Fitting a nanobody to a cyanobacterial protein

A glutamine on a helix lies at the heart of this binding site, offering an amide that can both donate and accept hydrogen bonds. It belongs to our target, a putative restriction endonuclease domain-containing protein from Cyanobacteriota. Nothing here is measured in a lab: the structures and the effects of the edits are all computed predictions.

Target sequence: MSVTVPIQAIELTPGSQIIIPNLSWQEFEQILIDLGEKSSSRITYYRGTLEIMSPLALHERPHRIIADIVKVILDIQGRDWEDFGSTTLKRPEIAGIEPDTCFYIQNADKVKGCTNLDLKQYPPPDLAIEADVTSKTTLDAYEAMGVPEVWIYRSKQLKIYLLSNQGYVEIANSPIFPGLPLTELIPQLVQKAIDEGTSRMLRDLRNQFPQL

Starting nanobody: QVQLQESGGGTVQPGGSLKLSCSAAPELYRRLAEIGWFRQAPGQEREFVAGIEVRDGRTYYADSVKGRFTISRDNAMNAVYLQMNSVKAEDTAVYYCAAALVPFSSHRESKYIYWGQGTQVTVSS

The two are predicted to dock like this:
Amino acid sequence: MSVTVPIQAIELTPGSQIIIPNLSWQEFEQILIDLGEKSSSRITYYRGTLEIMSPLALHERPHRIIADIVKVILDIQGRDWEDFGSTTLKRPEIAGIEPDTCFYIQNADKVKGCTNLDLKQYPPPDLAIEADVTSKTTLDAYEAMGVPEVWIYRSKQLKIYLLSNQGYVEIANSPIFPGLPLTELIPQLVQKAIDEGTSRMLRDLRNQFPQL
Amino acid sequence: QVQLQESGGGTVQPGGSLKLSCSAAPELYRRLAEIGWFRQAPGQEREFVAGIEVRDGRTYYADSVKGRFTISRDNAMNAVYLQMNSVKAEDTAVYYCAAALVPFSSHRESKYIYWGQGTQVTVSS
């Protein structure tokens, strides 16, 4: 005998997650509808496995700060970008993921006017950023989307992953930002923002950037 | 990997003087916001001694060394110096050069990502 509860009746403590195996794509989509637009949970689906994670407040600040750093660097460099935030990325029947944030940079022009992000009509984001817990399911979902570059910020370290023919490979230097020592720089900037303020950090970044 | 190179350590009598040097490859040096010195005596935690901002030359000193130690830089030589005067027994420690890519308001060791191997300074009579 089984018991059925609505997904909205489940309360995840911050930092916890649920893994639901053997879930059809249609069941995943129904769960997305049932959670609604107001859910703070992060969702990843890959080939029947659903992961629902409740973020820690401690981990929300780093990805927001990193997104601000990305925007400021691109602005200094005179480059266009579109921040699509946590927009759900889907490959129907295969994968779905809500990034912490995601960016169009090389493809910024191709998403002008986009109101419904359909990966059959639009390229995937050029960059996805994850803070906190990242699973194999997360990277598998990004690979299914074809996101060329994924940043994972965890334990005050930044790791940069580039999509290759054999999946994601950790790299030292981002092709999006060639010549910048991001794996050393971003953790220091995040810590500076936490200790001294995000707006102060961003002003100091602008002042020092020509030397970087 | 050694990214900063210290030199100048040794034995000195109380009240004497010693000059420490820290250098970096030109490509690393030009990216640095701040270079400083930390020291660690046996059984003690590493503590900040002095720091200098590479671009504008602003200096910072721990209270224990103010008036006795002077930090300076030579951007043409990609180097920073610590002039230690009027040394005391309590200055005996391993001195580490350390550097940061961004400026910080505090000088805790966690803010510095590049470190030298350390050079021993011994103050003995």
């Amino acid at each position: 005998m089984s018991v059925t509860v609505p997904i909205q009746a489940i309360e995840l403590t911050p930092g916890s997650q649920i893994i639901i195996p053997n879930l059809s794509w249609q069941e995943f989509e129904q769960i997305l509808i049932d959670l609604g637009e107001k859910s703070s949970s992060r969702i990843t689906y890959y080939r029947g496995t659903l992961e629902i994670m409740s973020p820690l407040a401690l981990h929300e600040r780093p990805h927001r700060i990193i997104a601000d750093i990305v925007k400021v660097i691109l602005d200094i460099q005179g480059r266009d970008w579109e921040d699509f935030g946590s927009t759900t990325l889907k490959r129907p029947e295969i994968a779905g993921i809500e990034p912490d944030t995601c960016f169009y940079i090389q493809n910024a022009d191709k998403v002008k006017g986009c109101t419904n992000l359909d990966l059959k009509q639009y390229p995937p984001p050029d960059l996805a950023i994850e803070a906190d817990v990242t699973s194999k399911t997360t990277l598998d979902a990004y690979e299914a989307m074809g996101v060329p570059e994924v940043w994972i910020y965890r334990s005050k370290q930044l790791k940069i992953y580039l999509l290759s023919n054999q999946g994601y490979v950790e790299i030292a230097n981002s092709p999006i930002f060639p010549g910048l020592p991001l794996t050393e720089l971003i953790p220091q900037l995040v810590q500076k923002a936490i200790d001294e303020g995000t707006s102060r950090m961003l002003r100091d970044l602008r002042n020092q950037f020509p030397q970087l | 990997q050694v990214q900063l190179q210290e030199s100048g350590g040794g034995t000195v009598q109380p009240g004497g003087s010693l000059k420490l040097s820290c250098s970096a490859a030109p490509e690393l040096y030009r990216r640095l916001a701040e270079i400083g010195w930390f020291r660690q005596a046996p059984g003690q935690e590493r503590e900040f001694v002095a720091g200098i901002e590479v671009r504008d030359g602003r200096t910072y000193y721990a209270d224990s060394v103010k008036g006795r130690f002077t930090i300076s830089r030579d951007n043409a030589m990609n180097a920073v110096y610590l002039q230690m005067n009027s040394v005391k027994a309590e200055d005996t420690a391993v001195y580490y050069c350390a550097a940061a890519l961004v400026p910080f308001s505090s000088h805790r060791e966690s803010k510095y990502i590049y470190w030298g191997q350390g050079t021993q300074v011994t103050v003995s009579s």

Numbering runs sequentially along each chain, without an antibody scheme, so every residue numbered 179 or above is the target's. The glutamine is Gln188. The nanobody's CDR3 loop lies along its helix, from Glu184 to Glu196, while CDR1 reaches Gly179 and Gln208, and CDR2 meets Asn207. Each variant is made from, and compared with, the best design so far, called the parent.

1. Problem: What does Leu101Ala/Phe104Leu do in CDR3? Solution: Predicted binding is reduced. In the parent, Leu101 rests against target Glu184 and Leu185 while its backbone hydrogen-bonds to Gln188 and Gln208, and Phe104 covers Gln188 and Lys192. The variant cannot be placed reliably on the target. Both edits remove nonpolar surface, a plausible cause, but their effects are not separated here.

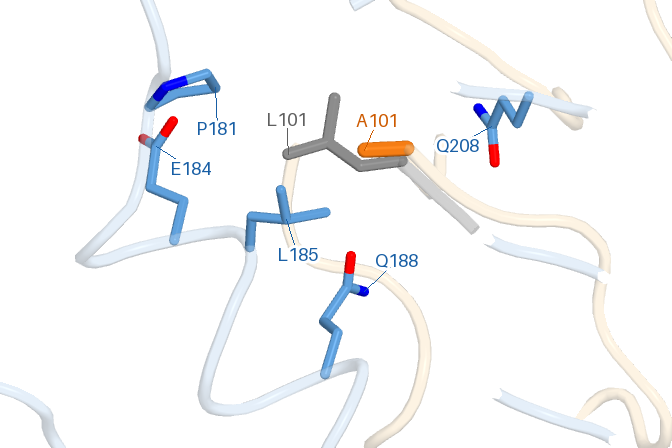
Leu101Ala laid onto the parent's pose near target Glu184, Leu185 and Gln188, with the old side chain gray, the new one orange and target residues blue. The close-ups each come from a single predicted structure, whose polar contacts are dashed; the text follows the consensus of the predictions, so the two can differ.

2. Problem: How does Leu101Gly fare on its own? Solution: Predicted affinity falls, and the binding pose becomes uncertain. Glycine has no side chain to lay against target Glu184 and Leu185. Its flexibility may also loosen the stretch of backbone that bonds to Gln188 and Gln208.

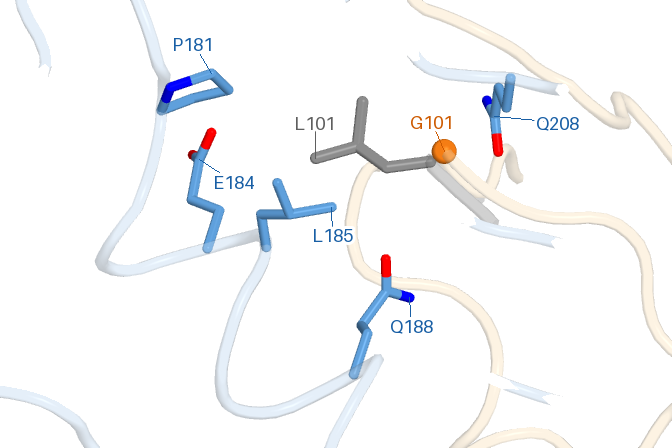
Leu101Gly laid onto the parent's pose near target Glu184, Leu185, Gln188 and Gln208.

3. Problem: What follows from Ala33Glu/Ser105Gln, in CDR1 and CDR3? Solution: The pair reduces predicted binding and leaves no dependable pose. Ala33 only grazes target Gln208, whereas Ser105 hydrogen-bonds to Glu196 through both backbone and hydroxyl. Glutamine may be too long for that arrangement, or the new glutamate may fit poorly.

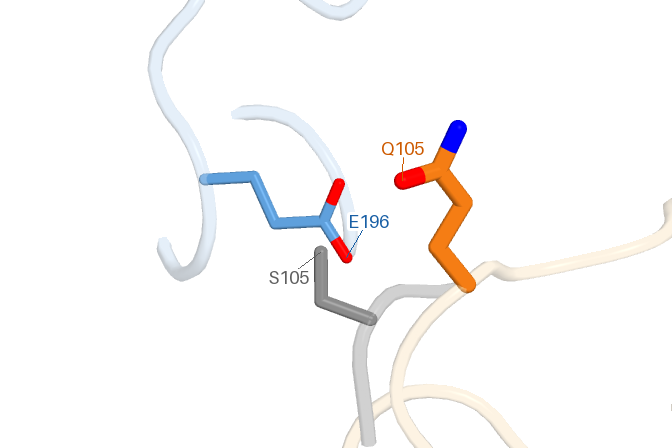
Ser105Gln beside target Glu196.

4. Problem: What is the effect of Ile113His, late in CDR3? Solution: Predicted affinity falls. Ile113 sits against target Glu184 and Gln188, and the histidine variant has no trustworthy placement. Even polar side chains have carbon stems, and a branched hydrocarbon probably fits these better than a flat, polar ring.

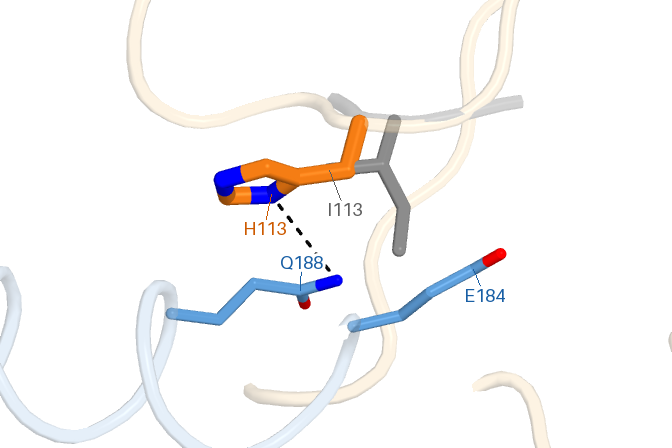
Ile113His beside target Glu184 and Gln188.

5. Problem: Does Ala100Ser in CDR3 make a difference? Solution: Predicted binding is improved, and this variant becomes the parent. Like alanine, the serine only brushes target Gln188, but nanobody Phe104 now also reaches Gln191. The small hydroxyl may act indirectly, by adjusting how the loop sits.

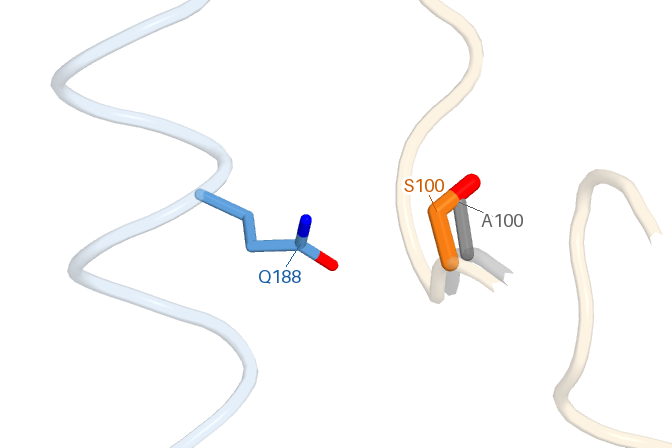
Ala100Ser beside target Gln188.

6. Problem: What happens with Arg31Tyr/Val102Ser, in CDR1 and CDR3? Solution: Predicted affinity falls sharply, and no reliable complex emerges. Arg31 hydrogen-bonds to the backbone of target Gly179 and leans on Pro181 and Leu212. Val102 nestles among Gln188, Leu189 and Lys192. Tyrosine may miss arginine's bond, and serine offers less nonpolar surface than valine, so either edit could be responsible.

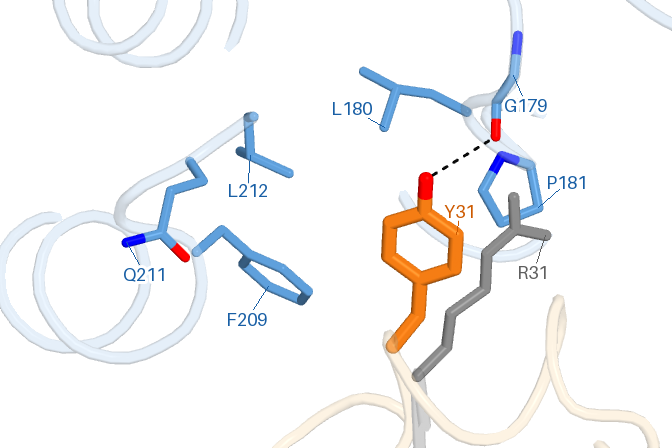
Arg31Tyr near target Gly179, Pro181 and Leu212.

7. Problem: How does CDR3 respond to Ser100Glu? Solution: Predicted binding is greatly reduced. Ser100 makes only glancing contact with target Gln188, yet glutamate here leaves the whole pose in doubt. Since alanine and serine both fit, the position probably has little tolerance for a long, charged side chain.

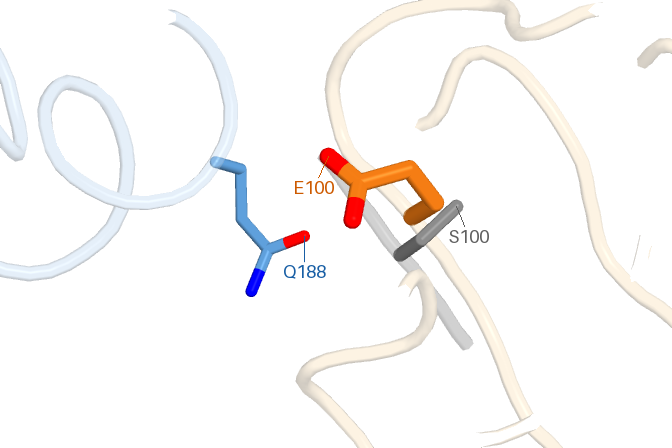
Ser100Glu beside target Gln188.

8. Problem: What comes of Phe104Val in CDR3? Solution: The edit lowers predicted affinity. The phenyl ring spans target Gln188, Gln191 and Lys192, while valine, apparently too short, keeps no consistent contact. Nanobody Ser105 trades its backbone bond to Glu196 for packing, and Arg31 leaves Pro181 while gaining a backbone bond to Gln208.

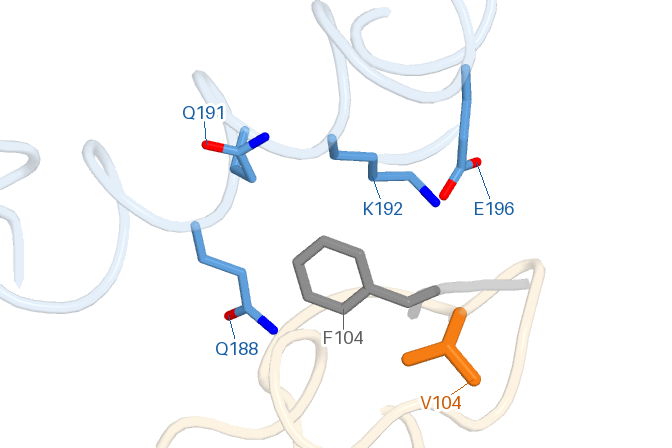
Phe104Val near target Gln188, Gln191, Lys192 and Glu196.

9. Problem: Where does Lys111Tyr in CDR3 lead? Solution: Predicted affinity rises, and the edit joins Ala100Ser in the parent. Lysine forms a salt bridge with target Asp195 and a backbone bond to Gln188. Tyrosine instead hydrogen-bonds to Asp195 and lies against Gln191. Adding a broad ring while keeping a polar partner for the aspartate may outweigh the lost charge pair.

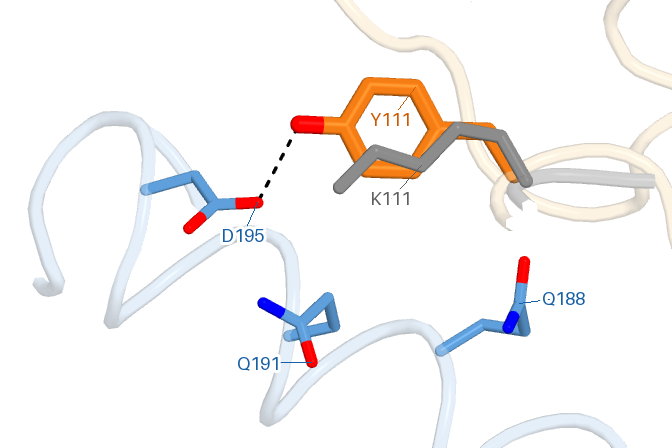
Lys111Tyr near target Gln188, Gln191 and Asp195.

10. Problem: What does Arg30Met/Ser105Val do, in CDR1 and CDR3? Solution: There is a large fall in predicted affinity. Arg30 hydrogen-bonds to the backbone of target Gln211, a residue that methionine merely skims. Valine loses Ser105's bonds to Glu196, and nanobody Phe104 slips off Gln191. Both edits remove side-chain hydrogen-bond donors, which likely matters, though the share of each is unknown.

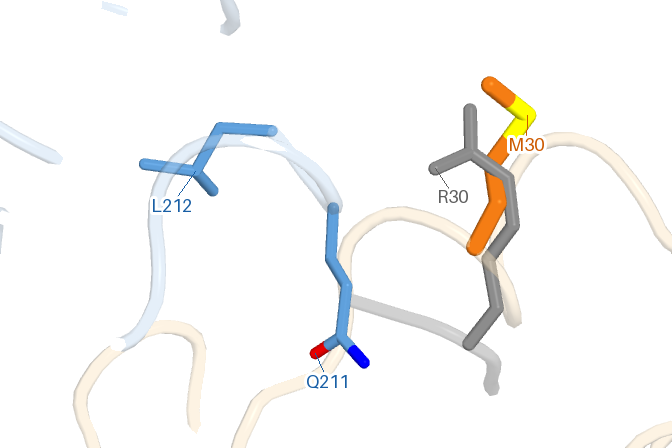
Arg30Met beside target Gln211 and Leu212.

11. Problem: How does Val102Tyr/Pro103Tyr fare in CDR3? Solution: Predicted binding is much reduced, with no convincing pose. In the parent, Val102 fits against target Gln188, Leu189 and Lys192, and the backbone of Pro103 bonds to Lys192. Neighboring tyrosines may be too bulky for such a close approach.

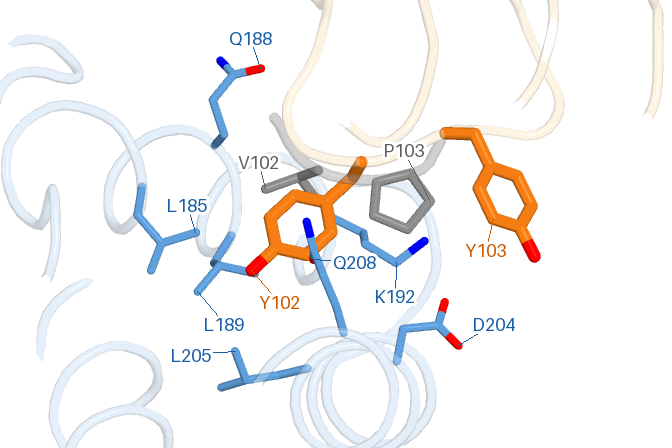
Val102Tyr/Pro103Tyr laid onto the parent's pose near target Gln188, Leu189 and Lys192.

12. Problem: What is the effect of Phe104Asn in CDR3? Solution: Predicted affinity falls steeply. The ring's packing on target Gln188, Gln191 and Lys192 gives way to faint contact with Lys192 and Glu196. Nanobody Leu101 also loses its hold on Glu184 and Gln208. Tyr111 gains packing on Lys192 and Asp195, and Arg31 a backbone bond to Gln208, but these apparently cannot replace the ring.

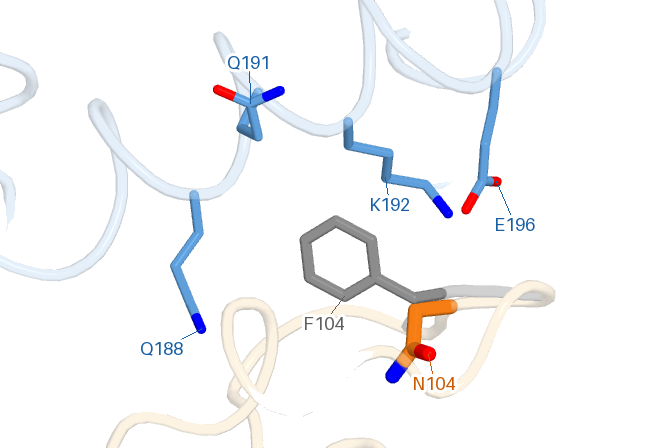
Phe104Asn near target Gln188, Gln191, Lys192 and Glu196.

13. Problem: What happens with Pro103Ser/Tyr111Asp in CDR3? Solution: Predicted binding is essentially unchanged, so the parent stays. Serine preserves the backbone bond to target Lys192. Aspartate gives up tyrosine's contacts with Gln191 and Asp195 and puts a negative charge near the latter. Its backbone bonds to Gln188, however, and nanobody Ser100 gains a hydrogen bond there too, which may offset the cost.

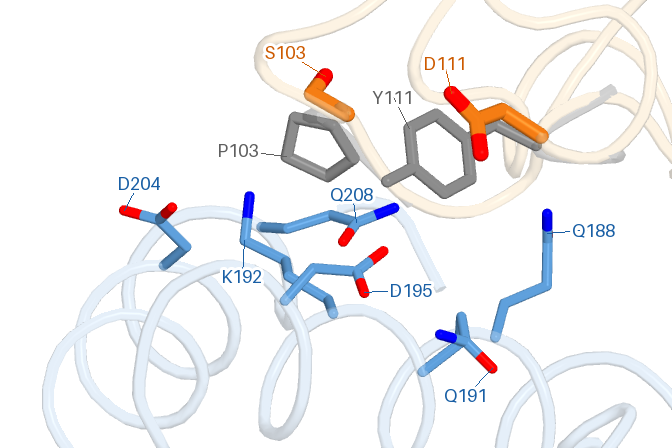
Pro103Ser/Tyr111Asp near target Gln188, Gln191, Lys192 and Asp195.

14. Problem: And what happens with Pro103Ser/Ser106Asp, in the same loop? Solution: Predicted binding is improved, and both edits pass into the parent. Ser103 keeps the backbone bond to target Lys192. Ser106 scarcely meets Glu196, and Asp106 has no lasting target contact. These contacts do not explain the gain, and neither edit is tested alone.

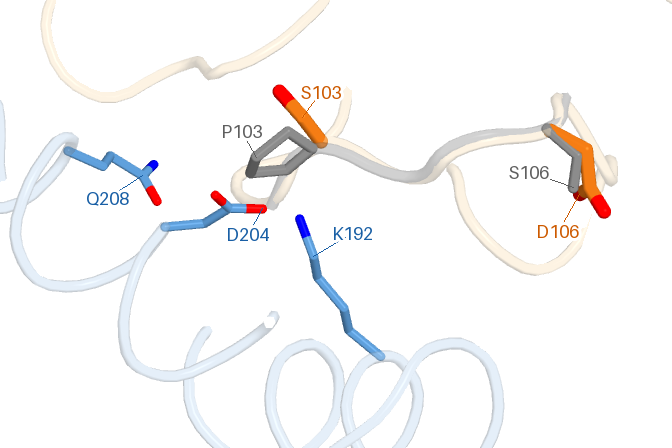
Pro103Ser/Ser106Asp with target Lys192, Asp204 and Gln208.

15. Problem: Does Arg55Leu in CDR2 make a difference? Solution: Predicted affinity stays about level, and the edit is not kept. Arginine hydrogen-bonds to the backbone of target Asn207 and lies along Asn207 and Gln211. Leucine retains only the Gln211 packing, suggesting that the bond is dispensable.

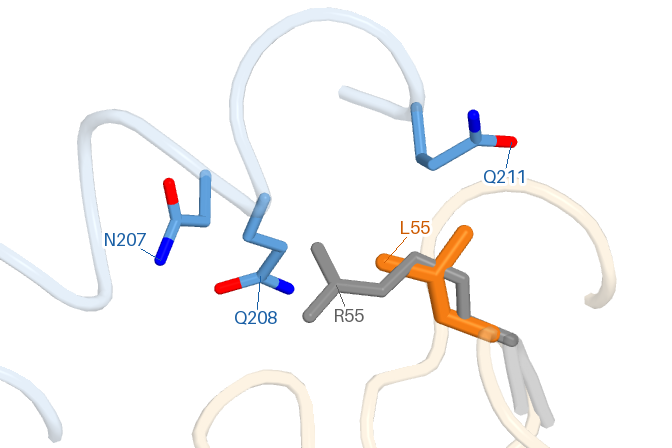
Arg55Leu near target Asn207, Gln208 and Gln211.

16. Problem: What follows from Arg55Phe/Tyr111Trp, in CDR2 and CDR3? Solution: This pair reduces predicted binding. Phenylalanine loses target Asn207 and, unlike leucine, hardly reaches Gln211. Tryptophan keeps the Gln191 packing and the backbone bond to Gln188 that Tyr111 shows in this parent, but drops the Asp195 bond. Nanobody Ser100 gains a bond to Gln188. Either edit could account for the decline.

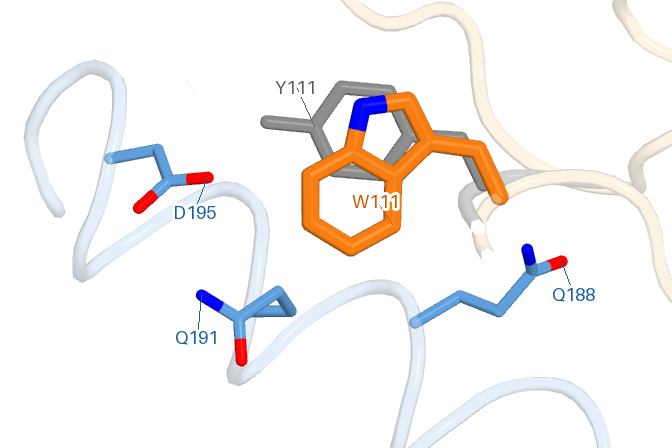
Tyr111Trp near target Gln188, Gln191 and Asp195.

17. Problem: How does CDR3 respond to Val102Asn/Ile113Ser? Solution: Predicted affinity falls a long way, and the pose is unresolved. Val102 lies against target Gln188, Leu189 and Lys192, and Ile113 against Gln188. Polar groups are costly to bury without partners, so the pair probably undermines the packing around the central glutamine.

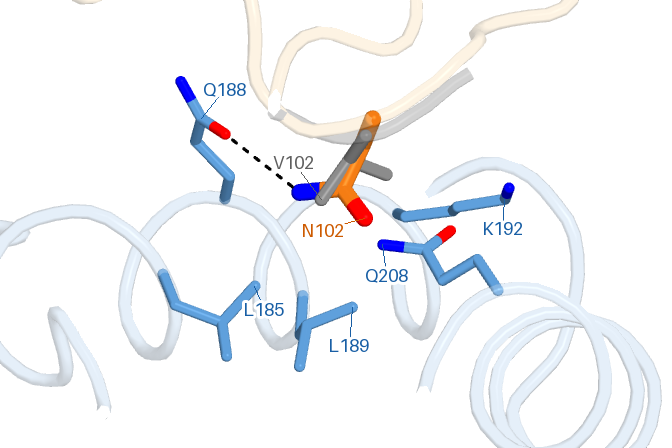
Val102Asn near target Gln188, Leu189 and Lys192.

18. Problem: What does Phe104Leu do by itself in CDR3? Solution: Predicted binding is strongly reduced. Where phenylalanine covers target Gln188, Gln191 and Lys192, leucine only grazes Lys192 and Glu196. Taken with valine and asparagine, this suggests that the position needs the ring's reach and flat face, and that being hydrophobic is not enough.

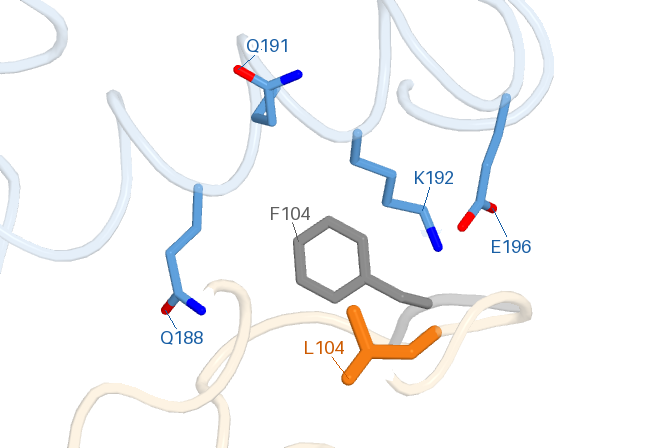
Phe104Leu near target Gln188, Gln191, Lys192 and Glu196.

The best design overall is variant 14, which carries Ala100Ser/Pro103Ser/Ser106Asp/Lys111Tyr. Its predicted binding is greatly improved over the start, and its interface is modelled with confidence.

Final nanobody: QVQLQESGGGTVQPGGSLKLSCSAAPELYRRLAEIGWFRQAPGQEREFVAGIEVRDGRTYYADSVKGRFTISRDNAMNAVYLQMNSVKAEDTAVYYCAASLVSFSDHRESYYIYWGQGTQVTVSS

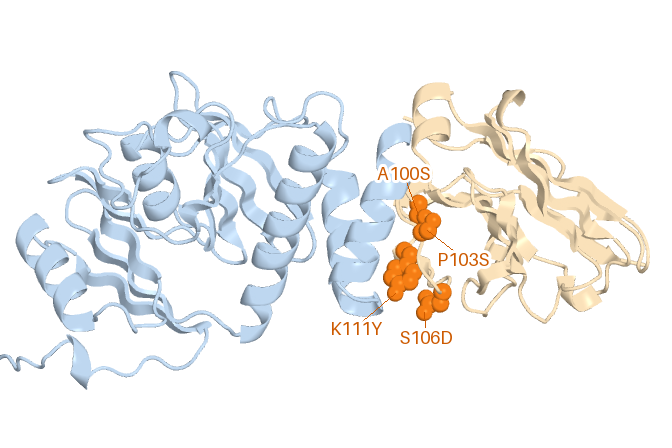
The whole final complex, with the target pale blue, the nanobody pale orange and side chains that differ from the start as orange spheres.

What does this target want from a binder? The predictions favor a CDR3 that lays well-fitted nonpolar side chains around target Gln188: leucine at nanobody position 101, phenylalanine at 104 and isoleucine at 113. Compact valine at 102 appears to belong with them, though it is only edited in pairs. Position 100 favors a small residue, with serine ahead of alanine, and Ser103 with Asp106 is favored as a combination.

Around that core, the predictions favor hydrogen-bonding partners. Tyrosine at 111 serves target Gln191 and Asp195, although that position shows some latitude. Paired edits support keeping Ser105 for Glu196, and Arg30 and Arg31 for the target's backbone, while position 55 accepts arginine or leucine. Nanobody Arg108 and Tyr114 engage Asp195 and Glu184 respectively, but are untested. The predictions argue against shrinking the core side chains or making them polar, putting glutamate at 100, and crowding 102 and 103 with aromatic rings.